The surface covered by this binder was a patch of strands and loops on 2,3,4,5-tetrahydropyridine-2,6-dicarboxylate N-acetyltransferase from the PVC group, together with part of a helix and the end of the chain. It offered methionine, leucine, alanine and tyrosine side chains, along with a few charged ones.

The target sequence, which may be one domain of the protein: MSLTYKHGVYMADTARVLGDVQVGNDVTFWYGAAVRGDVAPIVIGDRTNVQDNAVIHCDSGIPNIIGSDVVIGHAAMVHGAEVGDGSLIGMQATVLGQARIGKGCLIAAGAVVRPGMEVPDGMVVMGLPGKIVRETTDNEMKYMAWLAKHYVELAQLHATQTDHPRVKPWDGNQDPARTIEHPAPPPLYD

The starting design, a 65-residue minibinder: GGDLDDEEARRLFEELEREVRALDFEDSRAKAALYQRTREAMQRSEVLPELIGKSPPLVALFMPQ

Here is the predicted structure of the unmutated complex.
């Protein structure tokens, strides 16, 4: 299992990106990701990550325009019309048909953005049904930006250093004293 | 919707807020348990997503780490 860098894009061998899809530079498609542009165009801007088992589709005739530096979390379902630059779609979140999410938004894990919902720039959405609960904080914006960059760095690691301890296949080691260095994220709150 | 009135919802929010501020985010089992309780709480009252959303530590449970 590995990522390959080709046409300016990192793509896992188990990802499927099919049809009318326009993809920016340093976009990363992770294991099991599926993007299918067979009923309208899908656009994905630079440095956006489409994490493991995430799905991108759209309603017939309604393009799905996803900006740059967007985080599309594990197993997210992104089926709307817009996700603005720098937004985070949390793991297992669902963005339903024709929904439009602005720039710098935080869609919390498991949230459901209902069909046609419009989320202004810089908002946090939580719950099922999804509700706009407040503006994103500076710490959250910094964390989301770091995470978008982090996924490009992870993709570079996966594509170029297949023997690296954080990338190589598990070899059966069960030693609890084994230590491997990991990147630390910025704080999410003060 | 939900089975909690607003006062019950506020008491539950305050409990969750205390727990998350005491949470060791490196404790994956405790983190997962609090995430699940917080997610379930949001189904019990229409005010809880708004209250929970106002707490950055509680929102952090719903972000990758």
């Amino acid at each position: 299992m590995s990522l390959t860098y080709k046409h300016g894009v990192y793509m896992a061998d188990t990802a499927r990106v099919l049809g009318d899809v326009q993809v920016g530079n340093d976009v990363t498609f992770w294991y099991g990701a599926a993007v299918r542009g067979d009923v309208a165009p899908i656009v994905i801007g630079d440095r956006t990550n489409v994490q493991d088992n995430a799905v991108i589709h759209c309603d017939s005739g309604i393009p799905n325009i996803i900006g740059s530096d967007v985080v599309i979390g594990h197993a997210a379902m992104v089926h709307g019309a817009e996700v603005g630059d720098g937004s985070l779609i949390g793991m297992q979140a669902t963005v339903l048909g024709q929904a439009r999410i602005g720039k710098g938004c935080l869609i919390a894990a498991g949230a459901v953005v209902r069909p046609g919902m419009e989320v202004p720039d810089g908002m946090v959405v939580m719950g099922l049904p999804g509700k706009i609960v407040r503006e994103t904080t500076d710490n959250e914006m910094k964390y989301m930006a770091w995470l978008a960059k982090h996924y490009v760095e992870l993709a570079q690691l996966h594509a170029t250093q297949t023997d690296h301890p954080r990338v190589k296949p598990w070899d059966g080691n069960q030693d609890p004293a084994r230590t491997i260095e990991h990147p630390a994220p910025p704080p999410l709150y003060d | 919707g939900g089975d909690l009135d607003d006062e019950e919802a506020r008491r539950l929010f305050e409990e969750l807020e205390r727990e998350v501020r005491a949470l060791d985010f490196e404790d994956s089992r405790a983190k997962a348990a609090l995430y699940q309780r917080t997610r379930e709480a949001m189904q019990r009252s229409e005010v809880l997503p708004e209250l929970i959303g106002k707490s950055p530590p509680l929102v952090a449970l719903f972000m990758p780490q």

All structures and outcomes here were predicted by computation, and none was checked in the lab. A script chose the swaps, making each variant from the best design so far, which I call the parent.

Variant 1 combined E46M, I52N and Q65I. In the parent, E46 made a backbone hydrogen bond with target K131, I52 in helix 3 lay against target M126, and Q65 grazed target Y143 and L188. The variant scored far below the parent and could not be placed reliably on the target. Putting a polar asparagine against a methionine may have cost hydrophobic packing, though the three swaps were not separated.

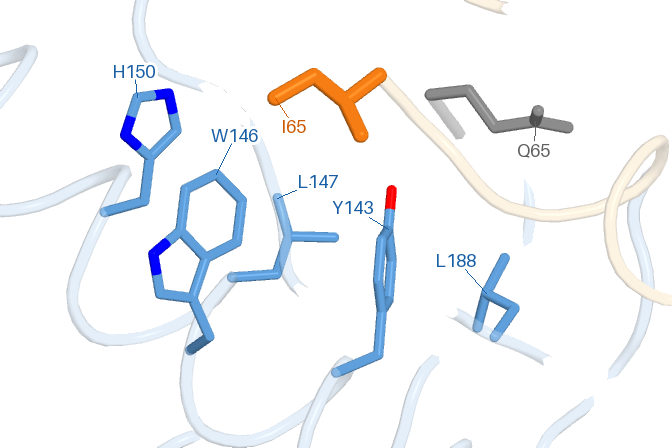
Q65I is shown near target Y143, L147 and L188, with the old side chain gray, the new one orange and target residues blue. In every panel, a dashed line is a polar contact in that particular model; the text counts only contacts that most of the models share.

Variant 2 made two swaps in helix 4, P56A and V59M. The proline had rested on target Y189 and the valine on target M126. This was a poorer predicted binder, with no dependable bound arrangement. Alanine offers a tyrosine ring less surface, and methionine may have been too long for the valine's space.

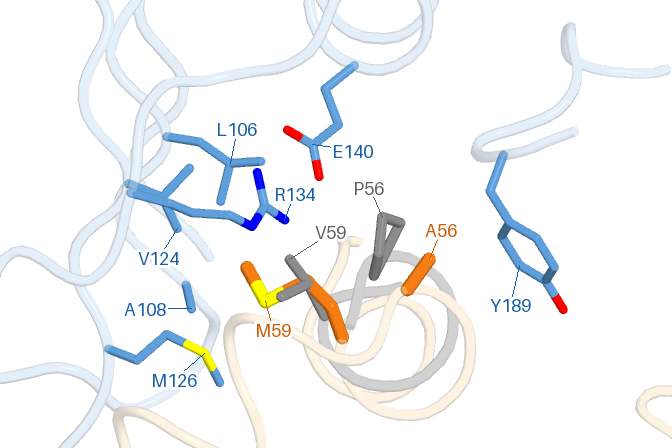
V59M and P56A are shown with target M126, R134 and Y189.

Variant 3 carried F25R, P56V and A60M. All three original residues met target Y189: F25 only faintly from a loop, P56 directly, and A60 while also touching target L188. It scored far below the parent, and its position on the target was uncertain. One plausible cause was crowding, since a helix that packs through alanine often leaves little room for more.

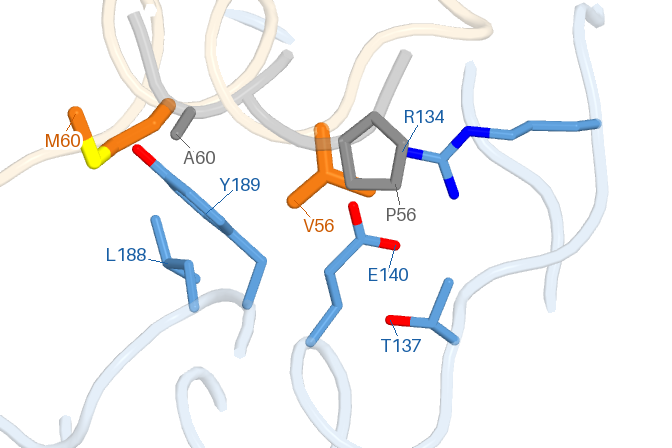
P56V and A60M are shown beside target E140, L188 and Y189.

Variant 4 brought together Q43I, E46Q and A60I. Q43 in helix 2 had brushed target L128, E46 had its backbone bond with target K131, and A60 sat against target L188 and Y189. The result was a much poorer predicted binder that yielded no trustworthy complex. A branched isoleucine could have pushed helix 4 off the surface, although the other swaps may have contributed.

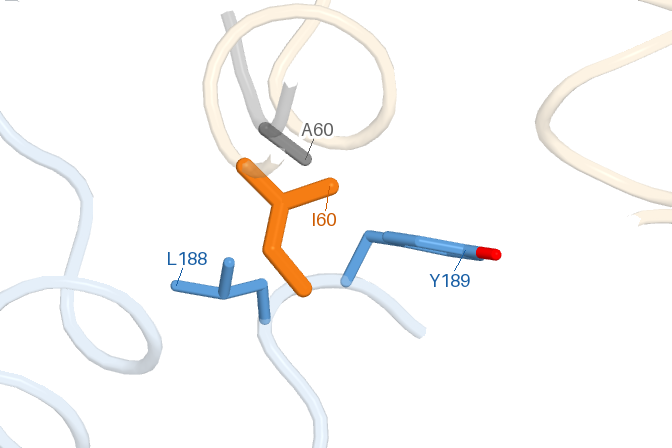
A60I is shown with target L188 and Y189.

Variant 5 paired Y35W with V59E. Y35 in helix 2 made only glancing contact with target A109, while V59 packed against target M126. The pair scored far below the parent, leaving no reliable contacts to inspect. I suspect the glutamate, because burying a carboxylate against nonpolar atoms strips away its water with little in return.

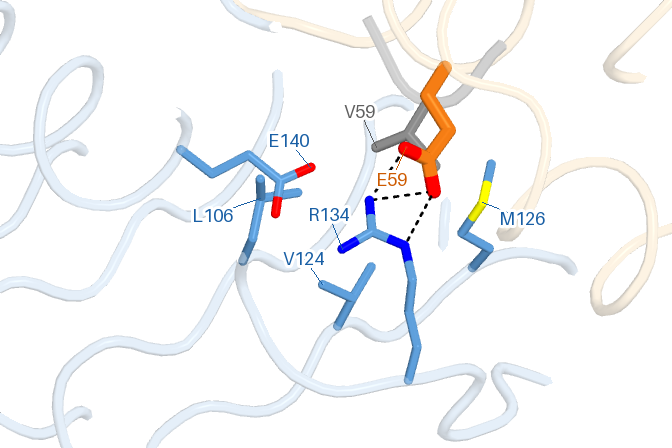
V59E is shown among target L106, V124, M126 and E140.

Variant 6 altered helix 3 with E50Q and G53E. E50 had just reached target V133, and G53 made a backbone hydrogen bond with target R134. This was a far poorer predicted binder, without a settled placement. Glycine may have allowed a close backbone approach that a side chain obstructed, but the lost charge at position 50 could also have mattered.

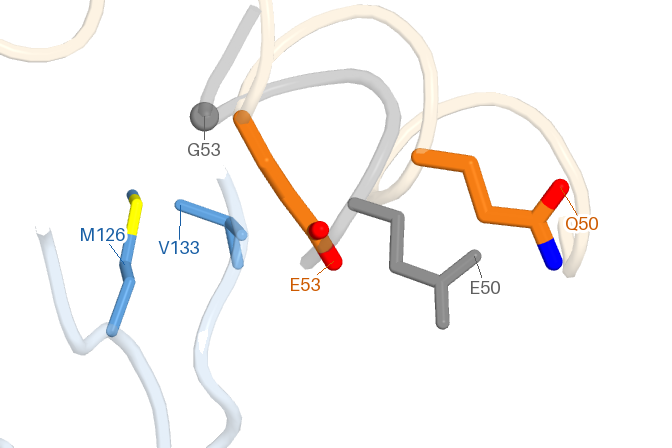
G53E and E50Q are shown near target M126 and V133.

Variant 7 replaced two phenylalanines through F25L and F62V. F25 skimmed target Y189, whereas F62 in helix 4 packed against target A108, A109 and M126 and shared a backbone-to-backbone hydrogen bond with A109. It scored below the parent, and the modelled docking was unreliable. Given those contacts, the ring at 62 was the likelier loss, as valine cannot cover the same area.

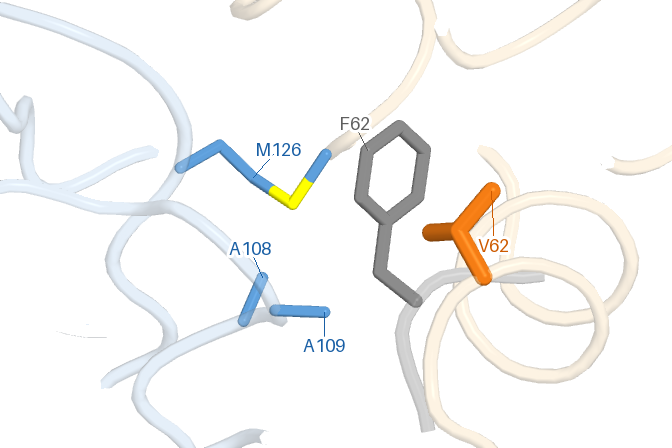
F62V is shown with target A108, A109 and M126.

Variant 8 introduced P57V, V59Y and Q65Y. P57 had leaned on target Y189 and V59 on target M126, with Q65 lightly touching target Y143 and L188. It came out a much poorer predicted binder with no clear binding mode. Tyrosine, like methionine and glutamate before it, may have been too large for position 59, though none of these was tried alone.

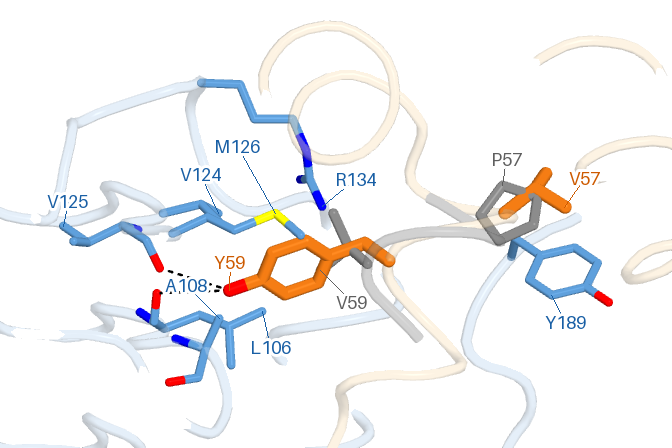
V59Y and P57V are shown with target V124, M126 and Y189.

Variant 9 consisted of L48M and M63I. L48 in helix 3 had no consistent contact with the target, while M63, in the loop after helix 4, packed against target L106, Y143 and L188. This variant scored above the parent and replaced it, so both swaps were carried forward. M48 still lacked a steady partner, and I63 kept the same ones as the methionine. Next door, binder P64 traded target L88 and L147 for M91. The less flexible isoleucine may have seated the tail better, but an indirect effect of M48 could not be excluded.

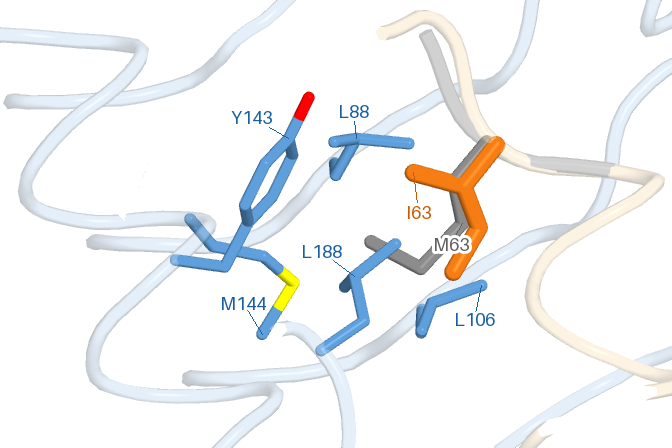
M63I is shown among target L88, L106, Y143 and L188.

Variant 10 applied M42T, P49Y and I63F to the new parent. M42 in helix 2 had covered target M126 and G127, P49 lay against target K131, and I63 sat among target L106, Y143 and L188. It scored far below the parent and gave no credible docked structure. Threonine may have been too short to reach M126, or phenylalanine too bulky at 63, and losing the proline could have altered helix 3.

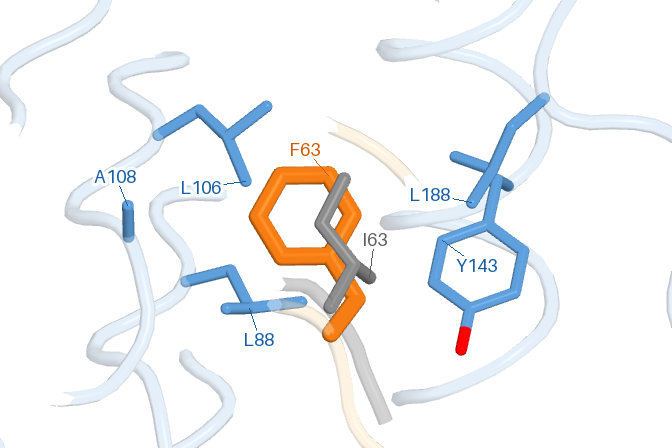
I63F is shown with target L106, A108, Y143 and L188.

Variant 11 was the single swap I63K, at the residue packed against target L106, Y143 and L188. It was a far poorer predicted binder, and its placement became uncertain. Here the loss belonged to one swap, probably because lysine brought a charge into a largely hydrophobic site.

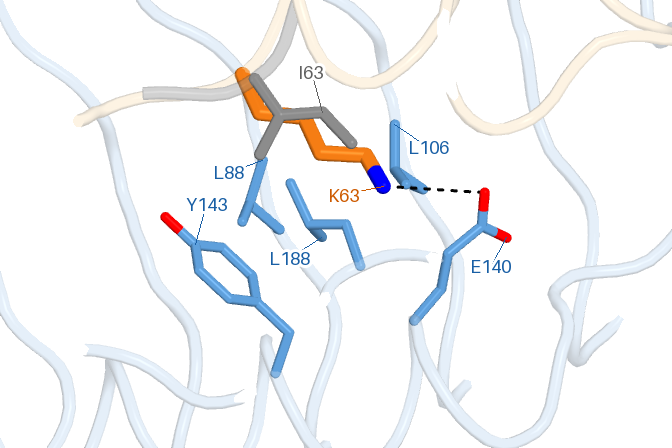
I63K is shown with target L106, E140, Y143 and L188.

Variant 12 made only P64Q. The proline had touched target M91 and formed a backbone hydrogen bond with target Y143. This was a better predicted binder and became the parent. Q64 kept both interactions, added packing against target L147, and hydrogen-bonded to target Q51 and Y151. Its longer, amide-tipped side chain apparently reached polar partners that proline could not.

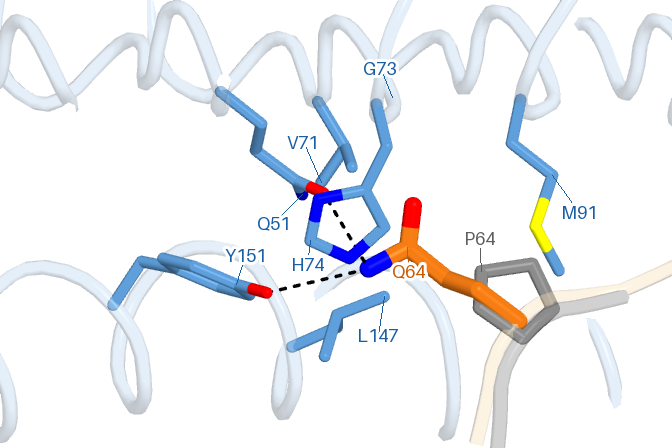
P64Q is shown with target Q51, M91, L147 and Y151.

Variant 13 tried A60Y alone, where the alanine had nestled against target L188 and Y189. It scored far below the parent. Y60 packed against target Y143 and L188 but no longer Y189. Binder F62 gained packing with target A109, while binder Q64 lost target L147 and binder Q65 lost target L188. The ring seemed to displace the tail, which fitted the earlier suspicion that position 60 had little spare room.

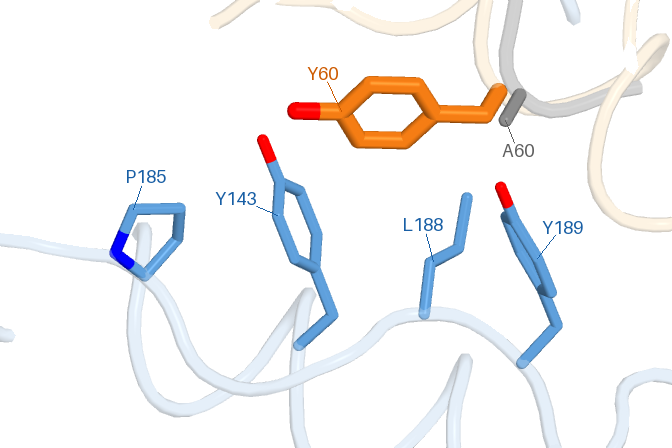
A60Y is shown beside target Y143, P185, L188 and Y189.

Variant 14 combined G2P, E50D and P56D. G2 had no lasting target contact, E50 grazed target V133, and P56 rested on target Y189. The variant scored above the parent, and all three swaps were kept. P2 made no steady contact either, but D50 packed against target K131 and formed a salt bridge with it. D56 retained Y189 and formed a salt bridge with target R134, despite lying near the like-charged target E140. Binder Q64 lost its packing with target L147. The new charge pairs plausibly outweighed those costs, though no single swap could be credited.

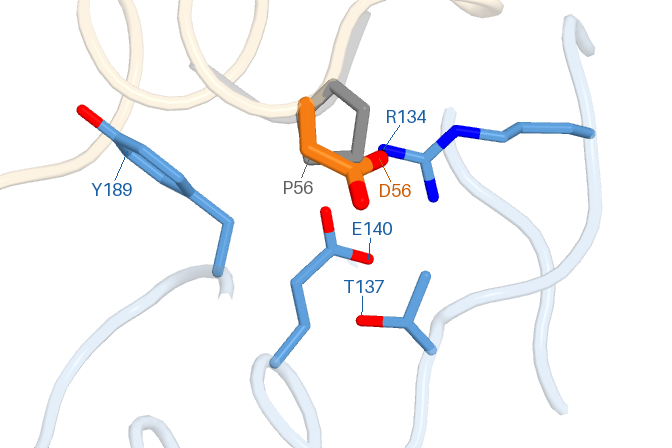
P56D is shown with target R134, T137, E140 and Y189.

Variant 15 paired D56E with Q65H. D56 had bridged to target R134 and touched Y189 while sitting near E140, and Q65 made slight contact with target Y143. It scored about level with the parent, which was retained. E56 packed against target T137 and Y189, with neither the salt bridge nor the close like charge, and H65 brushed target H74 and Y143. Losing an attraction and a repulsion together may have roughly cancelled out.

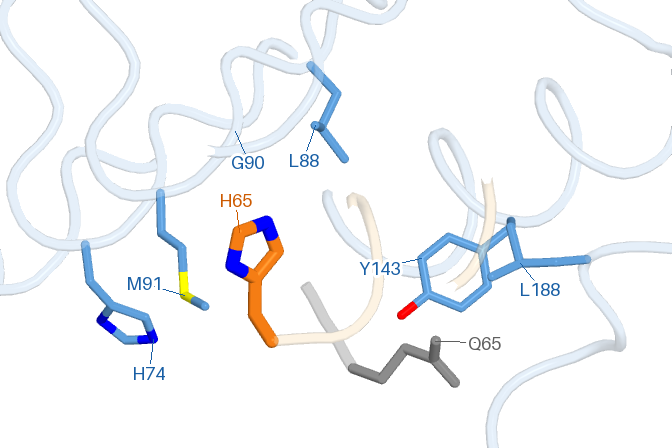
Q65H is shown near target H74, M91, Y143 and L188.

The best design overall was variant 14, a far better predicted binder than the start. It carried G2P, L48M, E50D, P56D, M63I and P64Q.

Its sequence: GPDLDDEEARRLFEELEREVRALDFEDSRAKAALYQRTREAMQRSEVMPDLIGKSDPLVALFIQQ

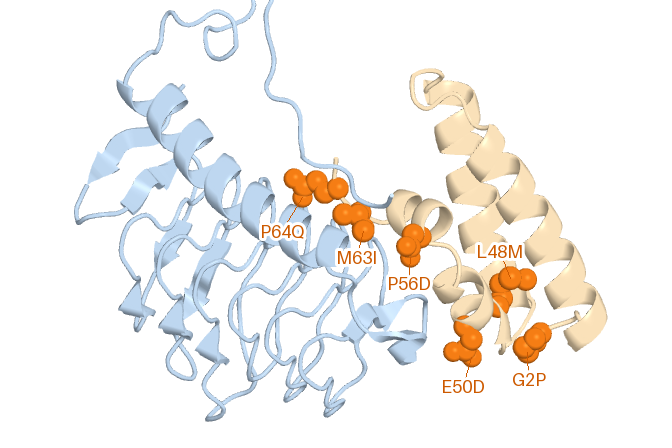
The whole final complex is shown with the target pale blue, the binder pale orange and side chains that differ from the start as orange spheres.

For this target, the predictions favored a closely fitted hydrophobic center. Binder M42, I52, V59 and F62 surrounded target M126, with F62 also covering target A108, while binder P57 and A60 met target Y189. The clearest preferences, backed by single swaps, were alanine over a large ring at 60 and isoleucine over a charged lysine at 63. Glutamine was favored over proline at 64, although only its contact with target M91 persisted in the final model, so its hydrogen bonds remained a tentative explanation.

Around that center, the favored design had acidic residues at binder 50 and 56, facing target K131 and R134, though the salt bridge at 56 appeared dispensable. It also kept backbone hydrogen bonds from binder E46, G53 and F62 to target K131, R134 and A109, respectively. The predictions argued against bulk at 60 and positive charge at 63. On the weaker evidence of combined swaps, they also disfavored larger or charged residues at 59, polar ones at 42 and 52, glutamate in place of glycine at 53, a small side chain at 62 and an aromatic ring at 63.